Researcher: The target is an FtsK gamma domain-containing protein from Actinomycetes, possibly just one domain of it: MSARGDRDAFLTFFAQGLAAAATATREQMLALARVQEDLVEEVRASSLSSAHAVDLVGLAVANPSFTVRTVQAEFGLSYGRANTLVGQLVDLGLLQLVSPGTHPRRFTAPRVLQVLLAGSPTQRSV

The starting nanobody, numbered sequentially along its chain, is: QVQLQESGGGLVQAGGSLRLSCAASGSSIDNVRTGWYRQAPGKQREFVAISKGTRIVYAGSVKGRFTISRDNAKNTVYLQMNSLEPEDTAVYYCNVVPDMLEYWGQGTQVTVSA

Computed backbone of the complex, before any changes:
Amino acid sequence: MSARGDRDAFLTFFAQGLAAAATATREQMLALARVQEDLVEEVRASSLSSAHAVDLVGLAVANPSFTVRTVQAEFGLSYGRANTLVGQLVDLGLLQLVSPGTHPRRFTAPRVLQVLLAGSPTQRSV
Amino acid sequence: QVQLQESGGGLVQAGGSLRLSCAASGSSIDNVRTGWYRQAPGKQREFVAISKGTRIVYAGSVKGRFTISRDNAKNTVYLQMNSLEPEDTAVYYCNVVPDMLEYWGQGTQVTVSA
Repeated sequence: MSARGDRDAFLTFFAQGLAAAATATREQMLALARVQEDLVEEVRASSLSSAHAVDLVGLAVANPSFTVRTVQAEFGLSYGRANTLVGQLVDLGLLQLVSPGTHPRRFTAPRVLQVLLAGSPTQRSV
Repeated sequence: QVQLQESGGGLVQAGGSLRLSCAASGSSIDNVRTGWYRQAPGKQREFVAISKGTRIVYAGSVKGRFTISRDNAKNTVYLQMNSLEPEDTAVYYCNVVPDMLEYWGQGTQVTVSA
């Protein structure tokens, strides 16, 4: 009395679960790519002249939460220049401060965060 | 939560004008990122106009023809569309981001006939 078909049924069930997870991941990656394209186009249509403005969009897509020091380190900028760049994207509404009054200040792109939350089983607490 | 109600879409001849409205409830739009996006069938969604505070940005394809505005007392965002062309045919969506969450309207169809 061996479970001759149970291993095949398990492997089929496992493969189906893996395929569903991969599909969901692909859809989230495509949605993030769409958000990045939208944000880059918005930056390019704006009056911003900084060479790093498009790069900061890329950083925000890759890092759901970041600080001015993150931007400083990534782009090799002074703190003041990094802070100004972040502020410019906040002024456009592409970035927002996550928790006013906390230190260090953390920023996110709300449209990026929305994609991550929509594709995750994690529920936002009210 | 925030709810958006769009109106003003329809059928118009090339060269014509339409004014879209997006009435928001559940949150003030004062100093909130608001915008209009559009999507034609089979194409990628694209931004049309974005407003936050005194800053306004237009997509190059609509600059000079479209005007975004807002009335904070009515909590409403507008898109005045002039000199419409068939290429402007799309579903137009209102978008607001009052804090960390973004909200979308259901869309209003704009069809521009030659």

Where do they meet?

Modeller: The nanobody's framework faces a target helix carrying acidic Asp38, Glu41 and Glu42. CDR2 reaches target Asp91 to Gly93, and CDR3 lies by target Gln96, Pro110, Arg111 and Gln114. All structures and outcomes here are computed predictions, not laboratory measurements.

Researcher: The first trial gives the nanobody leucine in place of Arg33 and alanine in place of Ile50.

Modeller: It ranks worse than the starting design. Arg33, in CDR1, forms a salt bridge with target Glu42, and Ile50, in CDR2, rests against that glutamate. The variant has no reliable pose, and either loss could be responsible.

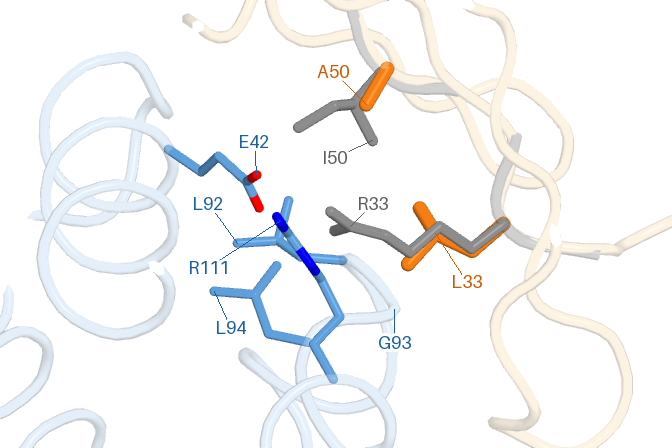
Leu33 and Ala50 overlaid near target Glu42, with old side chains gray, new ones orange and target residues blue. These views use one predicted model apiece and draw its polar contacts as dashes; the text counts only contacts that most of the models share.

Researcher: What about tryptophan in place of Ile50 and threonine in place of Glu102?

Modeller: That is expected to hurt. Threonine cannot keep the salt bridge from CDR3's Glu102 to target Arg111, and tryptophan may crowd target Glu42, but the pose is too uncertain to tell.

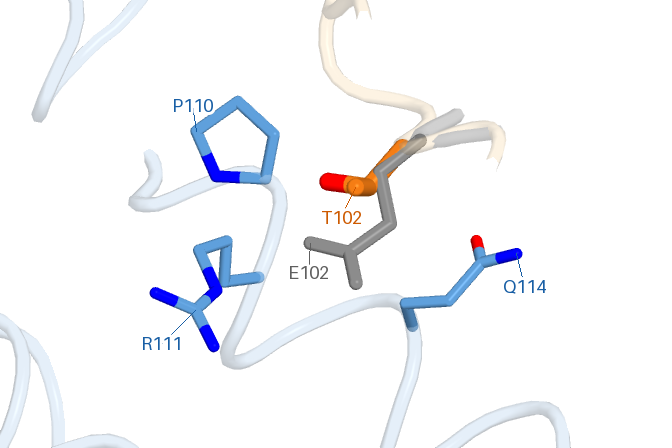
Thr102 overlaid near target Pro110, Arg111 and Gln114.

Researcher: And leucine in place of Arg55?

Modeller: It scores below the incumbent, still the starting design. Arg55, in CDR2, lies against target Asp91. With leucine the placement becomes doubtful, perhaps because that acidic neighbour prefers a positive side chain.

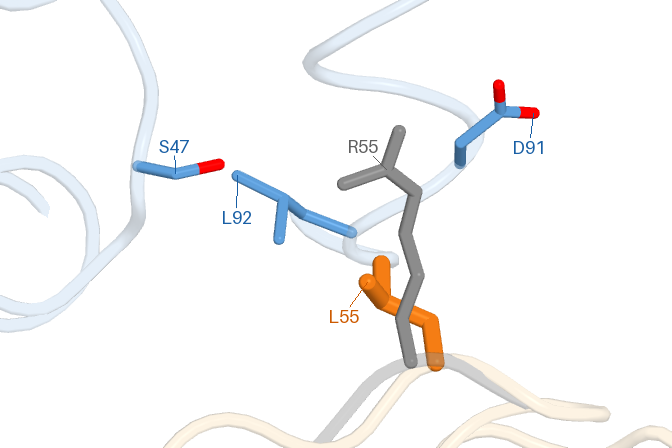
Leu55 near target Asp91 and Leu92.

Researcher: Glycine in place of Arg33, with arginine in place of Tyr58?

Modeller: The pair is predicted to impair binding. Glycine gives up the bridge to target Glu42 and the packing on target Gly93, whereas Tyr58 only grazes target Ala45. No dependable pose emerges.

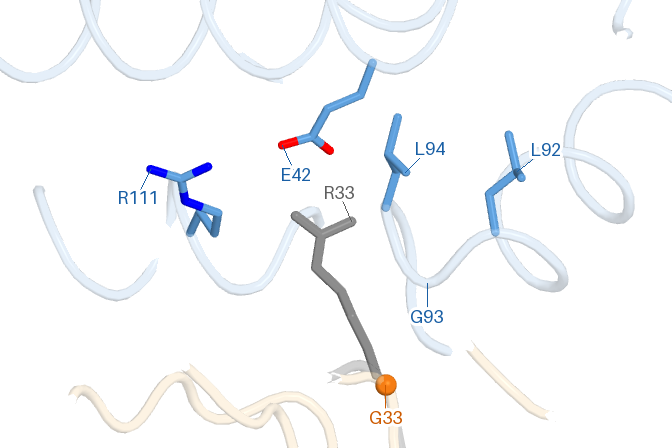
Gly33 overlaid near target Glu42 and Gly93.

Researcher: Lysine in place of Arg55, with alanine in place of Pro98?

Modeller: This ranks far better and becomes the incumbent. Lysine keeps the positive charge and the contact with target Asp91. Neither residue at CDR3 position 98 touches the target steadily, though removing proline could relax the loop. The contacts don't explain the gain, and neither mutation can be credited alone.

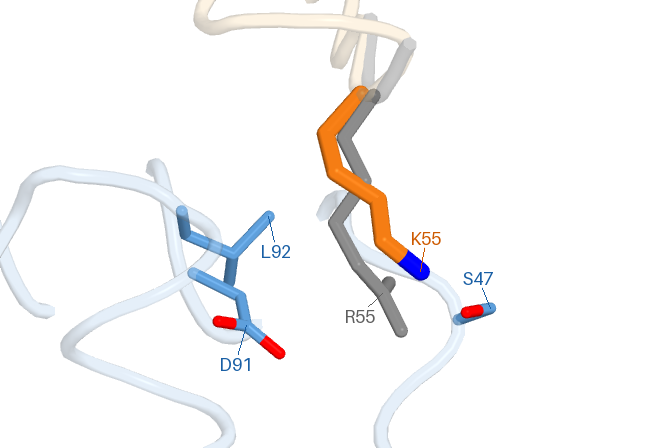
Lys55 near target Asp91 and Leu92.

Researcher: From there, phenylalanine in place of Arg33 and glutamine in place of Asp99?

Modeller: That is predicted to be very damaging, with no trustworthy pose. Asp99 now just brushes target Gln96, so the likelier cause is exchanging the charged partner of target Glu42 for a neutral ring.

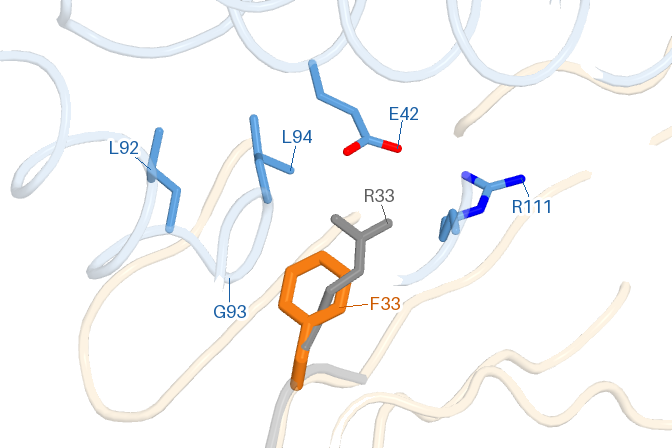
Phe33 overlaid near target Glu42 and Arg111.

Researcher: Tyrosine in place of Met100 and tryptophan in place of Glu102?

Modeller: The variant scores far below the incumbent. Met100 sits against target Gln96 and Thr108, and Glu102 pairs with target Arg111. The rings may be too bulky for this stretch, although the uncertain pose cannot confirm it.

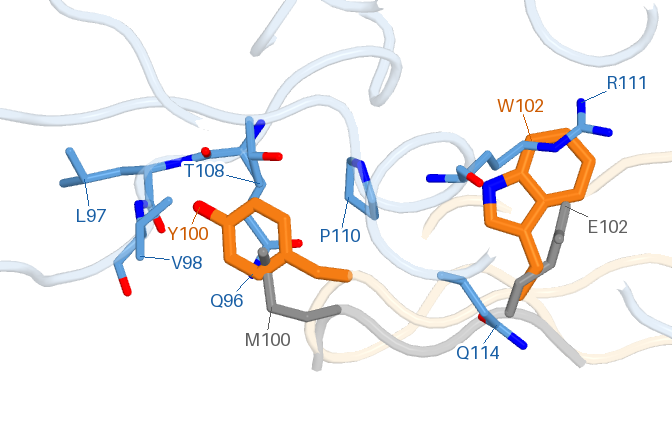
Tyr100 and Trp102 overlaid near target Gln96, Thr108 and Arg111.

Researcher: Phenylalanine in place of Arg33 again, with leucine in place of Lys52?

Modeller: It ranks far worse. Lys52, in CDR2, leans on target Leu92 and Gly93, and the variant finds no convincing placement. Since Phe33 also removes the bridge to target Glu42, this says little about leucine itself.

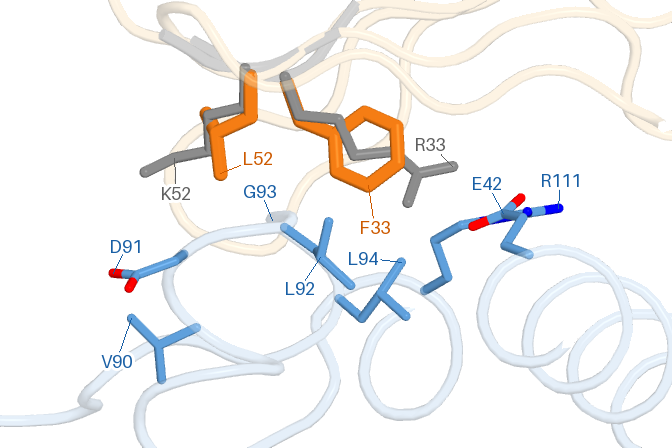
Phe33 and Leu52 overlaid near target Glu42, Leu92 and Gly93.

Researcher: Leucine in place of Ile50, by itself?

Modeller: This is predicted to improve binding and is carried forward. Both side chains rest on target Glu42, but leucine branches farther from the backbone, which may fit better. Elsewhere, nanobody Arg45 is no longer close to like-charged target Arg111, although nanobody Glu46 now approaches target Glu41.

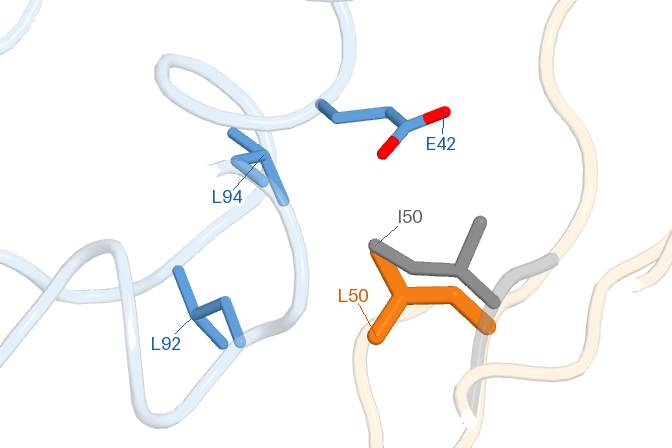
Leu50 near target Glu42, Leu92 and Leu94.

Researcher: Phenylalanine in place of Leu50, with proline in place of Ala59?

Modeller: The pair is expected to hurt. The ring reaches target Leu92 as well as Glu42, but nanobody Tyr37 loses its packing on target Asp38. Position 59 skims target Ala45 either way. Ring bulk or proline's stiffness might disturb the fit.

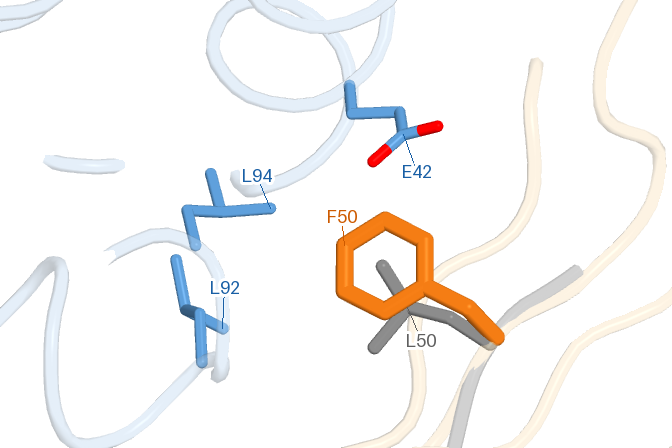
Phe50 near target Glu42 and Leu92, with the old binder overlaid on the new pose.

Researcher: Methionine in place of Glu102?

Modeller: It scores far below the incumbent. Methionine retains the packing on target Arg111 and the backbone hydrogen bond to target Gln114, but cannot form the salt bridge to Arg111. That loss plausibly accounts for the drop.

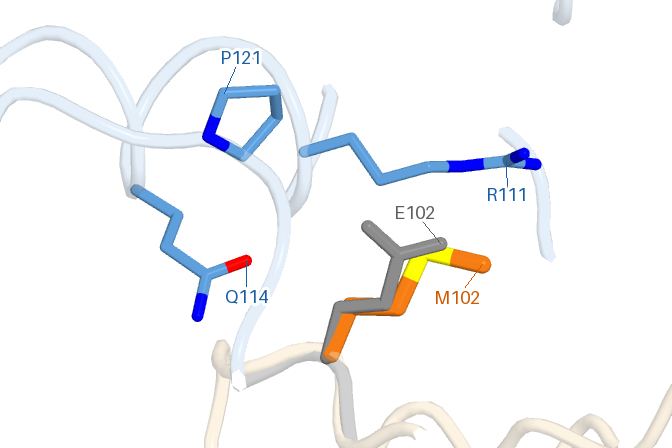
Met102 near target Arg111 and Gln114.

Researcher: Lysine in place of Arg33, with phenylalanine in place of Leu50?

Modeller: This ranks worse. Lysine preserves the bridge to target Glu42, and the ring again reaches target Leu92, while nanobody Lys55 leaves target Asp91. Both Phe50 variants fall behind, which casts suspicion on the ring without isolating it.

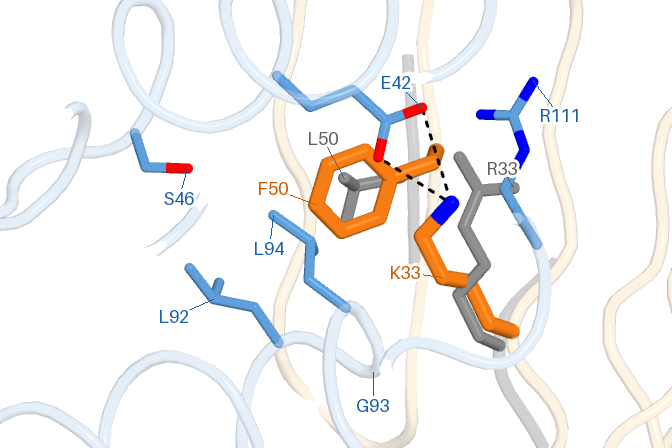
Lys33 and Phe50 near target Glu42, Leu92 and Gly93.

Researcher: Glutamine in place of Arg33?

Modeller: That is predicted to impair binding severely. Glutamine is polar but uncharged, and the pose becomes unreliable. As a lone mutation, it suggests that pairing with target Glu42 outweighs any repulsion between Arg33 and nearby target Arg111.

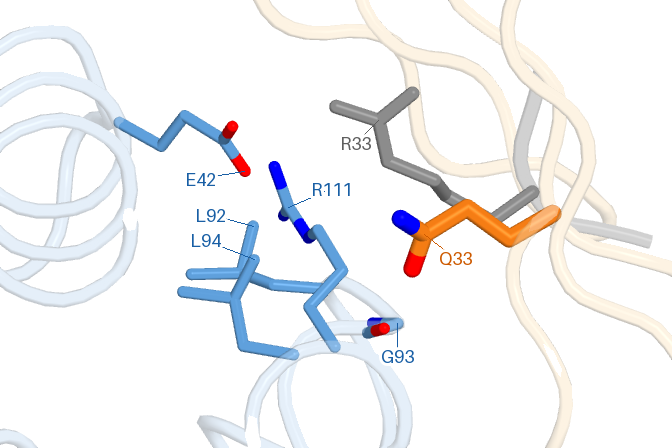
Gln33 near target Glu42 and Arg111.

Researcher: Isoleucine in place of Val97, with methionine in place of Glu102?

Modeller: The combination is predicted to be advantageous and becomes the incumbent. Val97, in CDR3, touches target Pro110 and Arg111, while isoleucine keeps only Pro110. Met102 still lacks the salt bridge, but nanobody Leu101 now meets target Gln114, and Met100 leaves target Thr108. Given methionine's poor result alone, Ile97 makes the difference, perhaps by reseating the loop. Whether it would help alongside Glu102 is unknown.

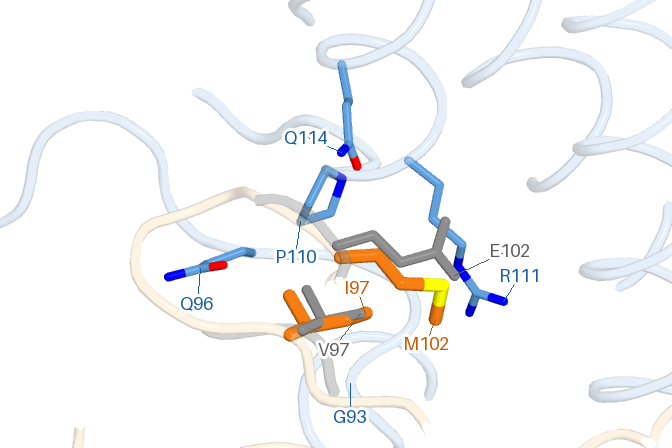
Ile97 and Met102 near target Pro110, Arg111 and Gln114.

Researcher: Arginine in place of Leu101?

Modeller: It ranks far worse, with no settled pose. Leu101 lies against target Gln114, and a long, positive side chain may be unwelcome on a stretch that also carries target Arg111.

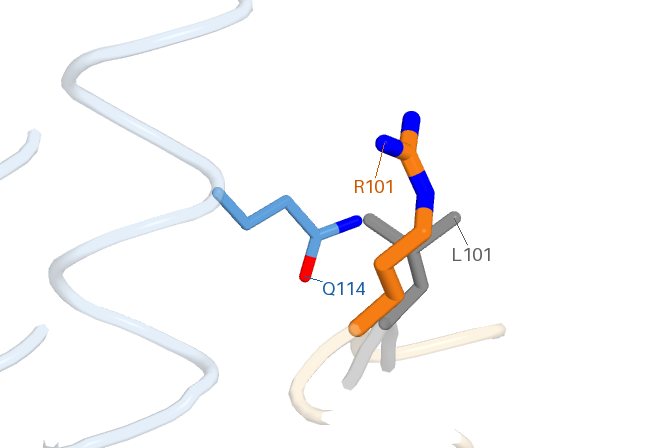
Arg101 overlaid near target Gln114.

Researcher: Leucine in place of Met100 and glycine in place of Met102?

Modeller: This is expected to hurt badly. Leucine still contacts target Gln96, but Gly102 loses the packing on target Arg111 and the backbone hydrogen bond to target Gln114, perhaps because glycine loosens the loop. Nanobody Gln44 also loses its hydrogen bond to target Glu37. New contacts from nanobody Tyr37 and Ile97 to Arg111 do not compensate.

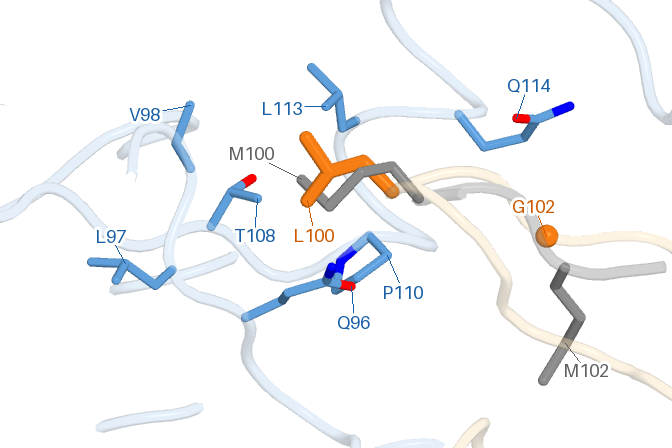
Leu100 and Gly102 near target Gln96 and Gln114.

Researcher: Which design is best overall?

Modeller: The one carrying Leu50, Lys55, Ile97, Ala98 and Met102. It ranks far better than the start and has a confidently predicted interface. Its sequence is: QVQLQESGGGLVQAGGSLRLSCAASGSSIDNVRTGWYRQAPGKQREFVALSKGTKIVYAGSVKGRFTISRDNAKNTVYLQMNSLEPEDTAVYYCNVIADMLMYWGQGTQVTVSA

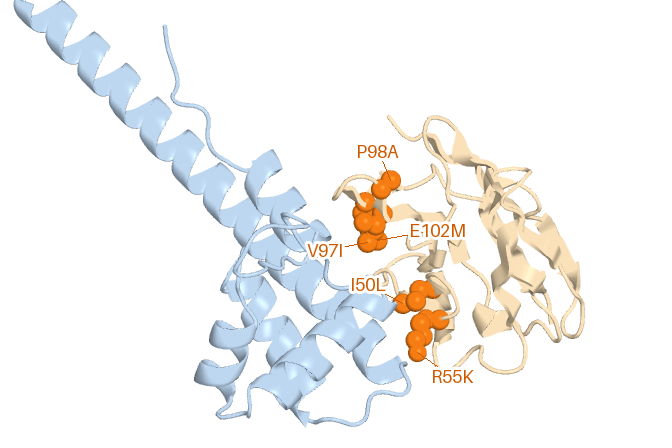
The final complex, with the target pale blue, the nanobody pale orange and the changed side chains as orange spheres.

Researcher: What does this target want from a binder?

Modeller: The predictions favor positive charge facing its acidic residues, above all nanobody Arg33 at target Glu42, and also Lys55 by target Asp91. They favor a medium aliphatic side chain, leucine, at position 50. Nanobody Tyr37, Gln44, Arg45 and Phe47 hold the acidic helix throughout the final model, though none is varied here.

In CDR3, the best design sets nonpolar Ile97, Met100, Leu101 and Met102 against target Pro110, Gln96, Gln114 and Arg111, respectively. Met102 is favored only with Ile97; with valine there, glutamate is preferred. The clearest things to avoid are uncharged residues at 33, leucine at 55 and arginine at 101. Aromatic rings at 50, 100 or 102, and glycine at 102, also look unfavorable, though that evidence comes only from paired mutations.